An acidic protein with exposed hydrophobic side chains poses two problems for an antibody: the nonpolar surface must be covered, and the nearby carboxylates must keep either water or a polar partner. The molybdenum ABC transporter substrate-binding protein from Phytoactinopolyspora presented such a site. All structures and binding outcomes here were predicted, and none was tested experimentally.

Target sequence: MTRMTRFTALAAAVAIALPLASCGGDADYCDTVQDVMDEYQGFGVDDPADSDGINELASSIEDIADAAPDDIESDWRVTADALRTLADMDDPEVLDPETQQQFEEAQPSFDNISQHVMDECDIDLA

Starting antibody Fv: VH: EVQLVESGGGLVQPGGSLRLSCAASGFVFLLLTMSWVRQAPGKGLEWVANIDAGGGDTYYLDSLKGRFTISRDNAKNSLYLQMNSLRAEDTAVYYCARYMGIFSSALDPWGQGTLVTVSS VL: DIQMTQSPSSLSASVGDRVTITCRASQGINRKLAWYQQKPGKAPKLLLYAASILASGVPSRFSGSGSGTDFTLTISSLQPEDFATYYCQQGYSGKYTFGQGTKVEIK

The two are predicted to dock like this:
């Protein structure tokens, strides 16, 4: 993680301290999950025509995946990919078979995420 | 506006069958687990069945297994409950309800319900 | 199956009273507990989820607490529109269960 934001009068030493020895990202991961949960209230999508909103949620879930421990990262990426497929449908009112199949295949990832976030972060996504 | 509208209730004799429907609108139906919950007259809420977003996993109240089947048609934004071998104790208002979000197990919103009466 | 036991089954209260309803799970359910309000002839309405988080549009006089097996719904100052039946529900397993309900009546 590189921090680029500094208040300096000039190009002062751009030294970005990375807390890499700390937790493998656990605190950053849990904070990221909580932030997304606060914004999206349980990760719901209430407008099927809002492809921009669905893609924004997918981007937020990718941010979670970027911060995630290795053992759950892929489950978060499967979830984001399913949302991107949903956002890309030609008619948001007509479910295509590929989108349906991708969500069916993602169900184990939803379950893994819910359990992992509870165990790791003490956050109930429910 | 998010809406769930149940239909298919009515009067049926013991041993009969009914199929309940729930029409969903105003949200991405594919994303969310759906539930049936019933309430016998003057009684509390009793969960009946769940079906996950993909339709692959279903769960039932143990006493209803083999008689009731939950299903969904994601292309039609519709949830169904097939009820067979109906008994007097199945008399209730049947509600459809959805999960609040992808990971949430709380139910919001609920439909207004459809009455099933099983009587001679 | 996870049993949910509510207490009391009914209570009488006056407008302005503080009301407390409890719900106990037969095993630990973390914070996967929801509270619902139901008025006669109407569908249930979600009040709280994850034990303590207010659903959208729910007045702040409602609050919830608990984790594991013991949960509480509190109404800090009862209003006329709060006379209803209240249900808890566990969402920990794929087989949901509801408490038997608590009827809150006008004293």
């Amino acid at each position: 993680m590189t921090r680029m934001t500094r208040f300096t009068a000039l190009a002062a030493a751009v030294a970005i301290a990375l807390p890499l020895a700390s937790c493998g990202g656990d605190a950053d991961y849990c904070d990221t999950v909580q932030d997304v949960m606060d914004e999206y209230q349980g990760f719901g999508v209430d407008d099927p025509a809002d492809s921009d909103g669905i893609n924004e949620l997918a981007s937020s879930i990718e941010d979670i995946a970027d911060a995630a421990p290795d053992d759950i990262e892929s489950d978060w990426r499967v979830t984001a990919d399913a949302l991107r497929t949903l956002a890309d449908m030609d008619d948001p009112e007509v479910l295509d078979p590929e989108t349906q199949q991708q969500f069916e295949e993602a169900q184990p990832s939803f379950d893994n995420i819910s359990q992992h976030v509870m165990d790791e972060c003490d956050i109930d996504l429910a | 506006e998010v809406q769930l509208v149940e239909s298919g209730g009515g009067l049926v004799q013991p041993g009969g069958s009914l199929r309940l429907s729930c029409a969903a609108s105003g949200f991405v139906f594919l994303l969310l687990t759906m539930s049936w919950v019933r309430q016998a007259p003057g009684k509390g809420l009793e969960w009946v069945a769940n079906i996950d977003a993909g339709g692959g996993d279903t769960y039932y109240l143990d006493s209803l297994k083999g008689r009731f089947t939950i299903s969904r048609d994601n292309a039609k934004n519709s949830l169904y409950l097939q009820m067979n071998s109906l008994r007097a104790e199945d008399t209730a208002v049947y509600y459809c309800a959805r999960y609040m979000g992808i990971f949430s197990s709380a139910l919001d919103p609920w439909g207004q319900g459809t009455l099933v009466t099983v009587s001679s | 199956d996870i049993q949910m036991t509510q207490s009391p089954s009914s209570l009488s209260a006056s407008v302005g009273d503080r009301v407390t309803i409890t719900c106990r799970a037969s095993q630990g359910i973390n914070r996967k507990l929801a509270w619902y309000q139901q008025k006669p002839g109407k569908a249930p309405k979600l009040l709280l989820y994850a034990a303590s988080i207010l659903a959208s549009g729910v007045p702040s006089r409602f609050s919830g607490s608990g984790s594991g097996t013991d949960f509480t719904l509190t109404i800090s100052s009862l209003q006329p529109e709060d006379f209803a039946t209240y249900y808890c529900q566990q969402g920990y397993s794929g087989k949901y269960t509801f408490g038997q309900g608590t009827k809150v009546e006008i004293k």

HC and LC denote the antibody's heavy and light chains, each numbered sequentially. Initially, HC L30 and L31 lay against target F103, HC I102 and F103 met target F43 and F110, and LC R31 and K32 formed salt bridges with target D122 and D124, respectively. Each round modified the best design so far, called the template.

Round 1 introduced LC Y49L at a framework tyrosine that grazed target A126. The variant appeared, in prediction, to bind less strongly than the template. It had no reliable docking arrangement, a result that so faint a contact did not explain.

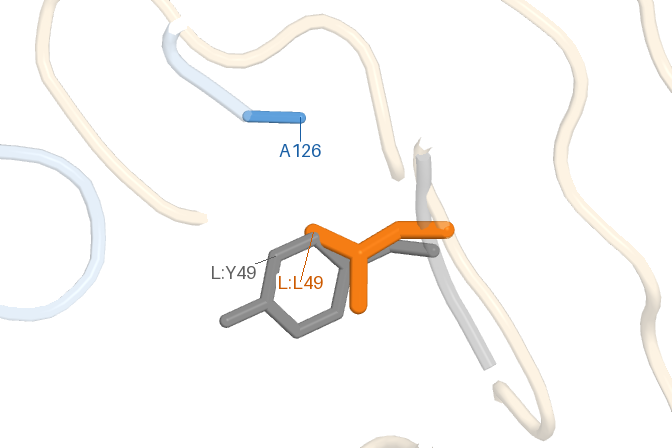
LC Y49L is shown near target A126, with the old side chain gray, the new one orange and target residues blue. The close-ups each come from a single predicted structure, whose polar contacts are dashed; the text follows the consensus of the predictions, so the two can differ.

Round 2 tested HC A53P in CDR-H2, where alanine brushed target Q107. The predicted binding was neither tighter nor looser. Proline kept the same light contact, suggesting that the loop tolerated its restricted backbone.

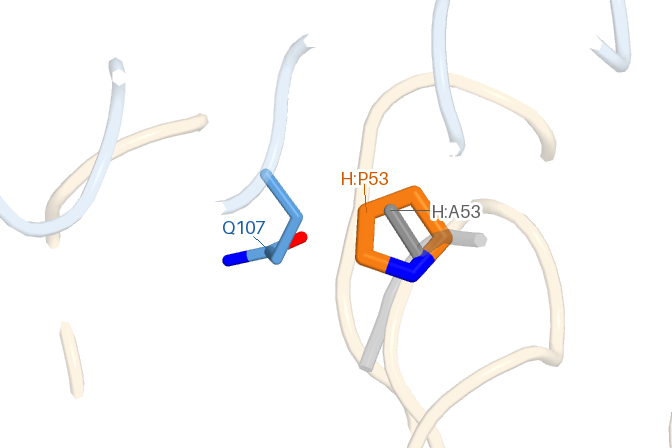
HC A53P is shown beside target Q107.

In round 3, LC K32V removed a CDR-L1 lysine that made a salt bridge and a backbone hydrogen bond with target D124. Affinity was expected to stay put. Valine only skimmed target D124 and A126, so the ion pair had probably earned little beyond the cost of shedding water.

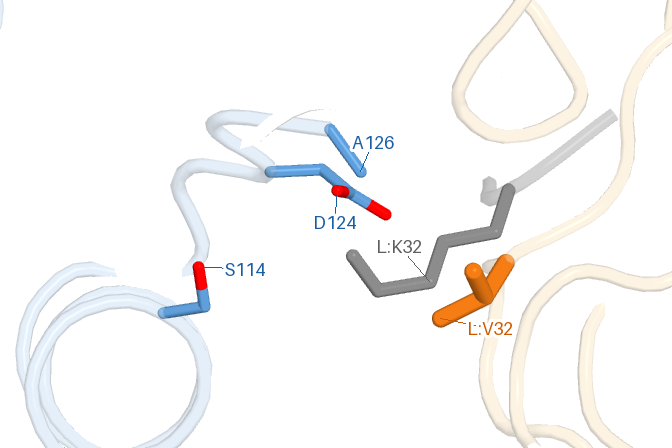
LC K32V is shown with target S114, D124 and A126.

Round 4 replaced the same D124-binding lysine through LC K32R. The change was computed to be affinity-neutral. Arginine preserved the interactions and added a hydrogen bond to target S114, again suggesting that polar bonds here counted for little. The starting design remained the template.

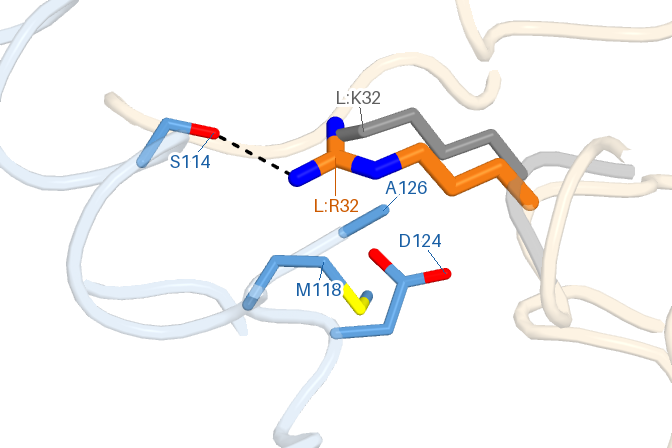
LC K32R is shown with target S114, M118, D124 and A126.

Round 5 paired HC G26I with HC S104F. The CDR-H1 glycine lay lightly against target D46 and P48, while the CDR-H3 serine hydrogen-bonded to the backbone of target A126. Modelled binding was far weaker, with no dependable pose. Added bulk or the lost hydroxyl could have been responsible.

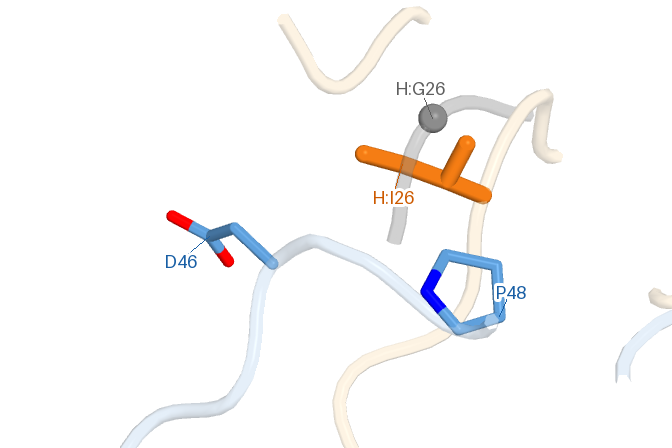
HC G26I is overlaid on the template's pose near target D46 and P48.

Round 6 combined HC V28I and A53P with LC K32V and S52D. HC V28 packed against target V45 and P48 and shared a backbone hydrogen bond with V45. HC A53 and LC K32 met target Q107 and D124, respectively, and LC S52 had no lasting contact. Together, the mutations were predicted to make a tighter binder, which became the template. HC I28 reached target P48, I54 and L86, LC V32 rested on target A126, HC P53 still brushed target Q107, and LC D52 stayed clear. Nonpolar packing may have helped, but no single mutation could be credited.

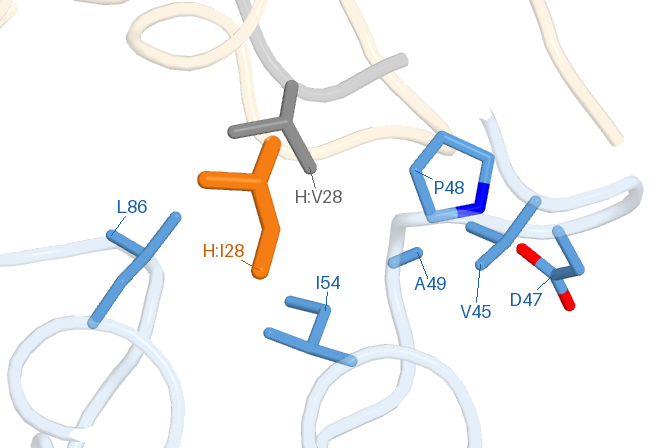
HC V28I is shown among target V45, D47, P48, A49, I54 and L86.

Round 7 introduced HC I102W and S104Q in CDR-H3. The isoleucine lay against target F110, and the serine now only grazed target G42, L125 and A126. Predicted affinity fell sharply, and the complex had no settled arrangement. Either larger side chain might have crowded the loop.

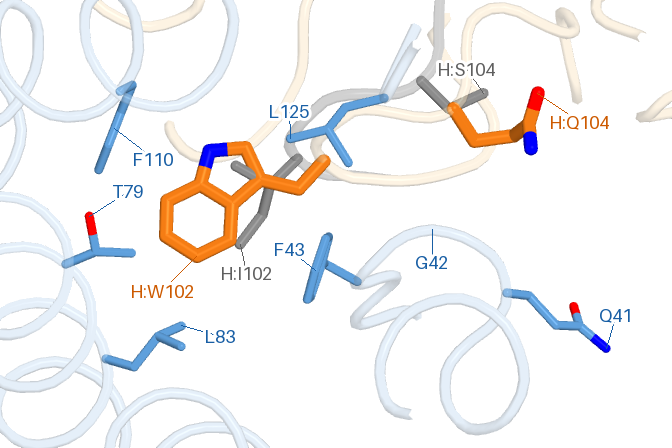
HC I102W and S104Q are shown with target Q41, G42, F43, T79, L83, F110 and L125.

Round 8 tested HC L31Y and I102Y, replacing a leucine against target L86 and F103 and the isoleucine against target F110. The pair was computed to be strongly affinity-reducing, and no credible pose emerged. Rigid rings with polar hydroxyls may have fitted poorly where aliphatic groups had sat.

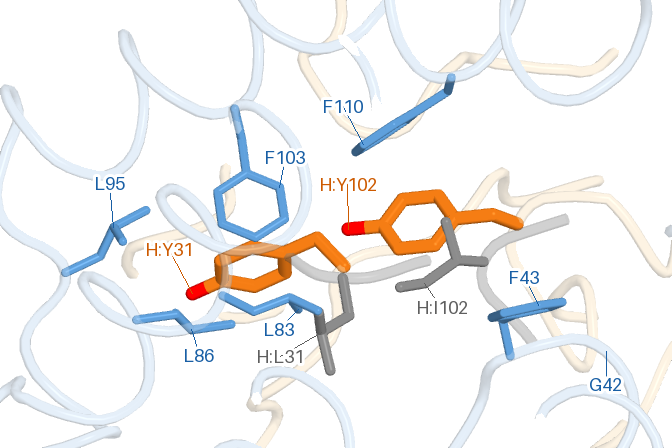
HC I102Y and L31Y are overlaid on the template's pose with target G42, F43, L83, L86, L95, F103 and F110.

Round 9 brought together HC L31F, G54D, F103Y and S105G. HC L31 contacted target L86 and F103, and HC F103 nestled among target F43, F110, I113 and L125. HC G54 skimmed target Q100, E104 and Q107, and HC S105 skimmed target A126. The variant seemed, by computation, to bind much less strongly, and its placement was uncertain. A buried hydroxyl or a carboxylate near target E104 could have been costly, but the effects were inseparable.

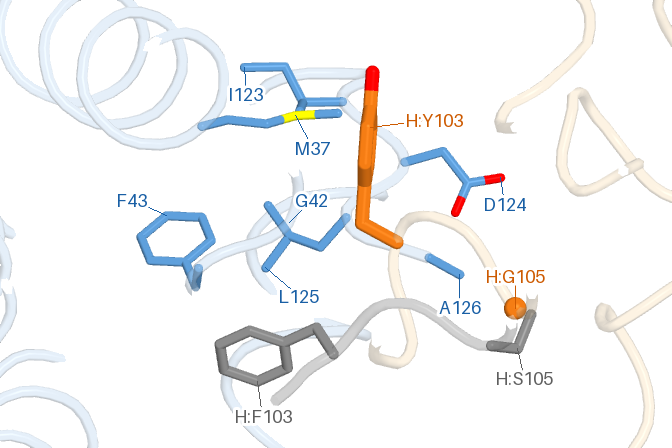
HC F103Y and S105G are overlaid on the template's pose with target M37, G42, F43, I123, D124, L125 and A126.

Round 10 joined HC Y99H to LC Y49L. HC Y99 had no persistent target contact, whereas LC Y49 now leaned on target Q41. The pair was predicted to tighten binding and was carried forward. HC H99 remained out of contact and LC L49 only grazed target Q41, leaving the gain unexplained. Given round 1, the effect of LC Y49L probably depended on its partner or on the changed template.

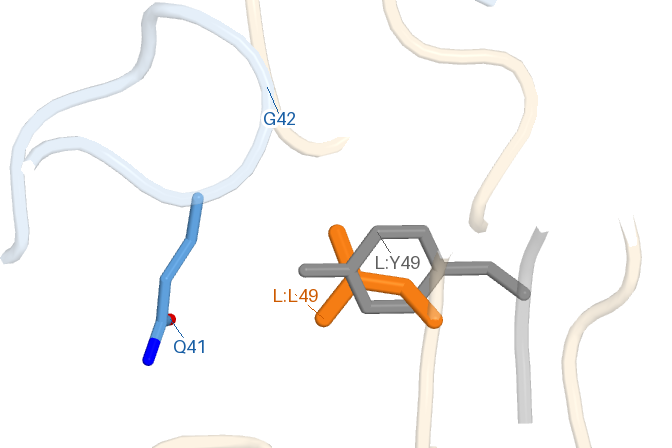
LC Y49L is shown beside target Q41 and G42.

In round 11, HC F103K replaced the ring lodged among target F43, F110, I113 and L125. Affinity was expected to drop steeply, and no trustworthy pose remained. Even on an acidic target, this nonpolar pocket probably offered nothing to compensate a buried charge.

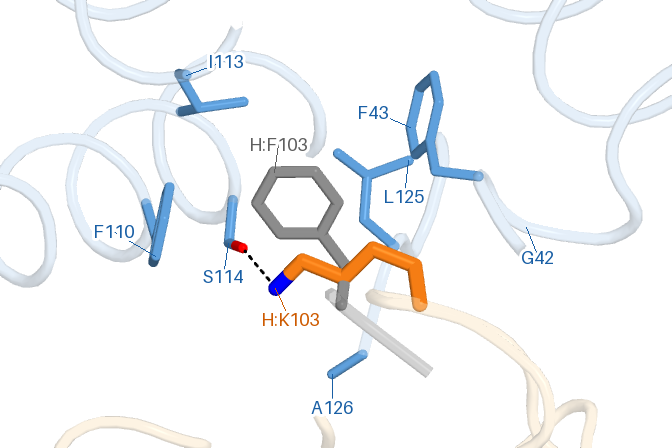
HC F103K is shown with target G42, F43, F110, I113, S114, L125 and A126.

Round 12 tested HC G101T where CDR-H3 passed lightly over target G42, F43 and G44. The modelled change was severely affinity-reducing. Threonine packed against target G42 and hydrogen-bonded to its backbone, and HC I28 gained contact with target D47, but HC I102 lost its backbone hydrogen bond to target F43. Glycine had probably allowed a close approach that a branched side chain disturbed.

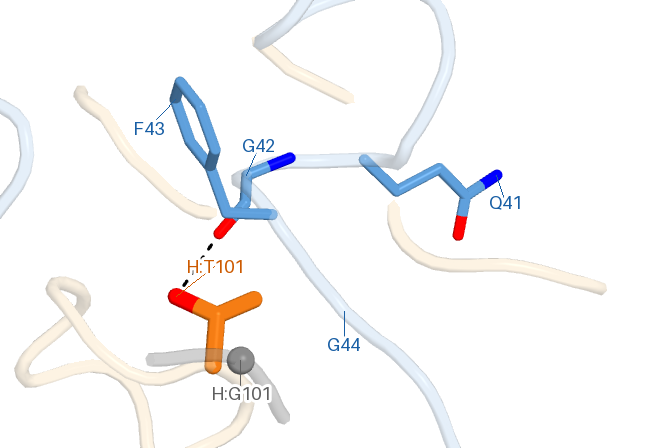
HC G101T is shown against target Q41, G42, F43 and G44.

Round 13 applied the reversion HC I28V to the side chain touching target P48, I54 and L86. The variant seemed, in prediction, to bind about as strongly as the template. Valine retained those contacts and added target V45, while backbone hydrogen bonds shifted elsewhere. The extra carbon of isoleucine thus appeared dispensable, although the template kept it.

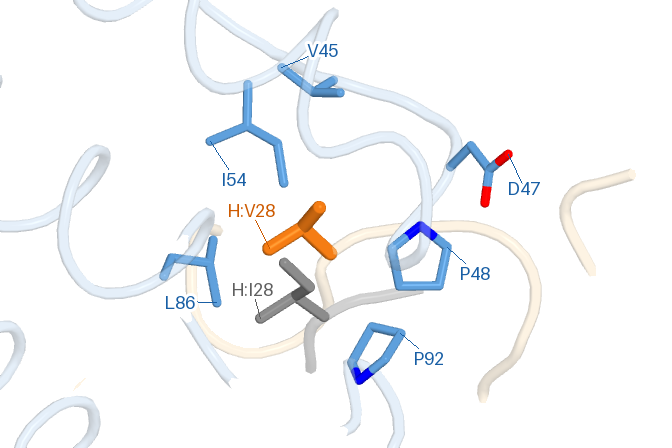
HC I28V is shown among target V45, D47, P48, I54, L86 and P92.

Round 14 introduced HC M100K at a CDR-H3 methionine lying against target Q41. It was predicted to yield a tighter binder and became the template. Lysine kept that packing, hydrogen-bonded to Q41 and formed a salt bridge with target D46. LC N30 and S56 also gained hydrogen bonds, to target D124 and Q41, respectively. Lysine probably suited the site because its hydrocarbon stem replaced methionine while its amine found polar partners.

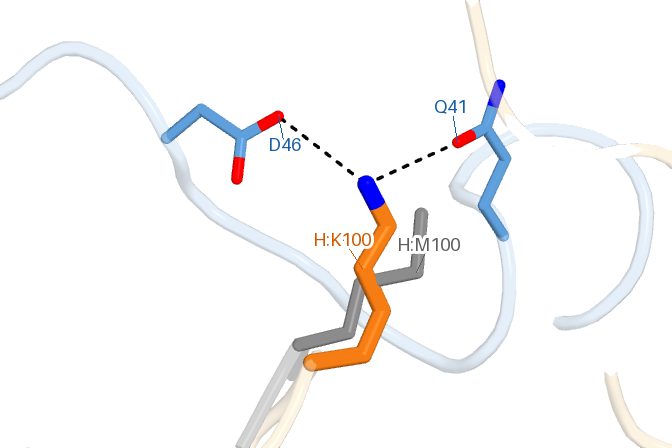
HC M100K is shown with target Q41 and D46.

Round 15 combined HC Y59S, at a CDR-H2 residue without stable target contact, with HC F103D in the pocket of target F43, F110, I113 and L125. Computed affinity decreased greatly, and docking became unreliable. Loss of the ring was the likelier cause, in keeping with round 11, although it was not isolated here.

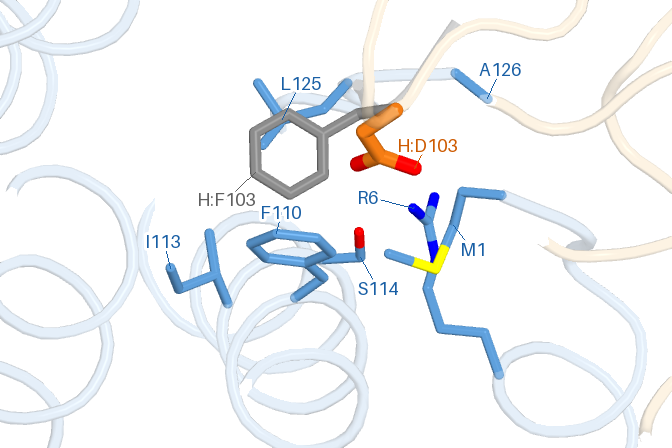
HC F103D is overlaid on the template's pose with target M1, R6, F110, I113, S114, L125 and A126.

Round 16 made HC I28T, L30G and T33W together with LC V32K. HC I28 contacted target P48 and L86, HC L30 covered target L95, T99, Q100 and F103, HC T33 had no regular partner, and LC V32 met target D124 and A126. The set was predicted to be markedly affinity-reducing. The antibody shifted, with HC T28 meeting target L86, L95 and the P92 backbone, HC G30 scarcely reaching target L95, and HC W33 finding no partner. LC K32 regained its backbone hydrogen bond to target D124, but LC N30 lost its own bond there. Stripping hydrophobic surface from CDR-H1 was a plausible cause.

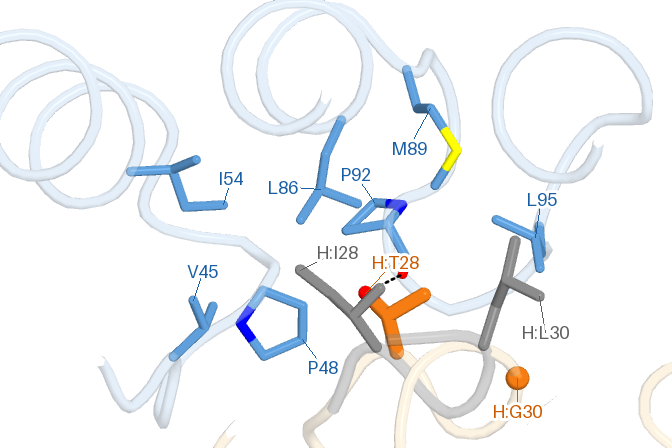
HC I28T and L30G are shown with target V45, P48, I54, L86, M89, P92 and L95.

Round 17 paired HC G26D with HC S105T. The glycine backbone hydrogen-bonded to target E93, and the serine rested on target A126. The variant appeared, in the model, to bind more strongly, and both mutations were kept. HC D26 packed against target P48 and HC T105 stayed on target A126. HC F27 gained contacts with target E93, V94 and L95, while HC L30 left target F103. Repacking of CDR-H1 may have outweighed adding an acid to an acidic site, though neither mutation was tested alone.

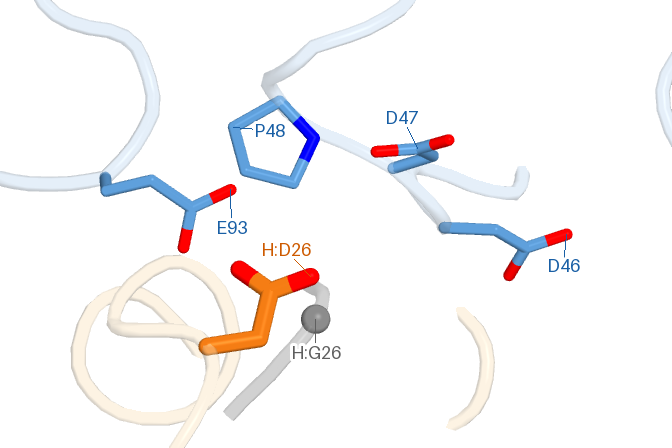
HC G26D is shown with target D46, D47, P48 and E93.

This variant was the best overall, with a confidently modelled interface and far stronger predicted binding than the starting design. It carried HC G26D, V28I, A53P, Y99H, M100K and S105T, and LC K32V, Y49L and S52D.

Final antibody Fv: VH: EVQLVESGGGLVQPGGSLRLSCAASDFIFLLLTMSWVRQAPGKGLEWVANIDPGGGDTYYLDSLKGRFTISRDNAKNSLYLQMNSLRAEDTAVYYCARHKGIFSTALDPWGQGTLVTVSS VL: DIQMTQSPSSLSASVGDRVTITCRASQGINRVLAWYQQKPGKAPKLLLLAADILASGVPSRFSGSGSGTDFTLTISSLQPEDFATYYCQQGYSGKYTFGQGTKVEIK

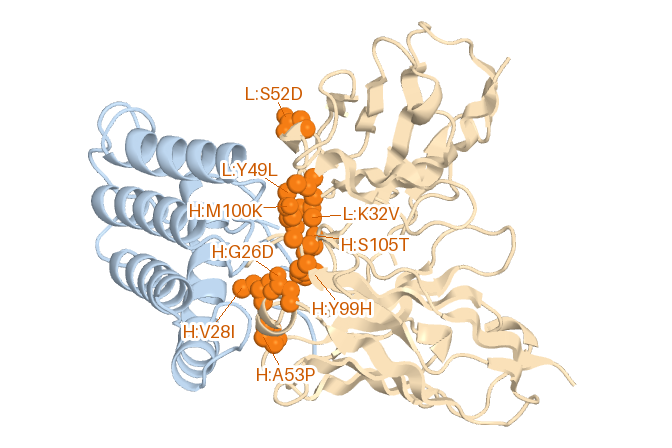
The final complex is shown with the target pale blue, the antibody pale orange and the mutated side chains as orange spheres.

The predictions favored two hydrophobic anchors with polar partners at their edge. In CDR-H3, phenylalanine at HC 103 filled the pocket of target F43, F110, I113 and L125, supported by isoleucine at HC 102 and glycine at HC 101. In CDR-H1, phenylalanine at HC 27, valine or isoleucine at HC 28 and leucine at HC 31 covered the surface around target P48, L86, L95 and F103. Positive charge was favored at HC 100, within reach of target Q41 and D46, but was optional at LC 32.

The clearest changes to avoid were lysine in place of the HC 103 ring and threonine at HC 101. Aromatics at HC 31 or 102, larger residues at HC 104 and loss of hydrophobic side chains at HC 28 and 30 were also disfavored, although those predictions came only from combined mutations.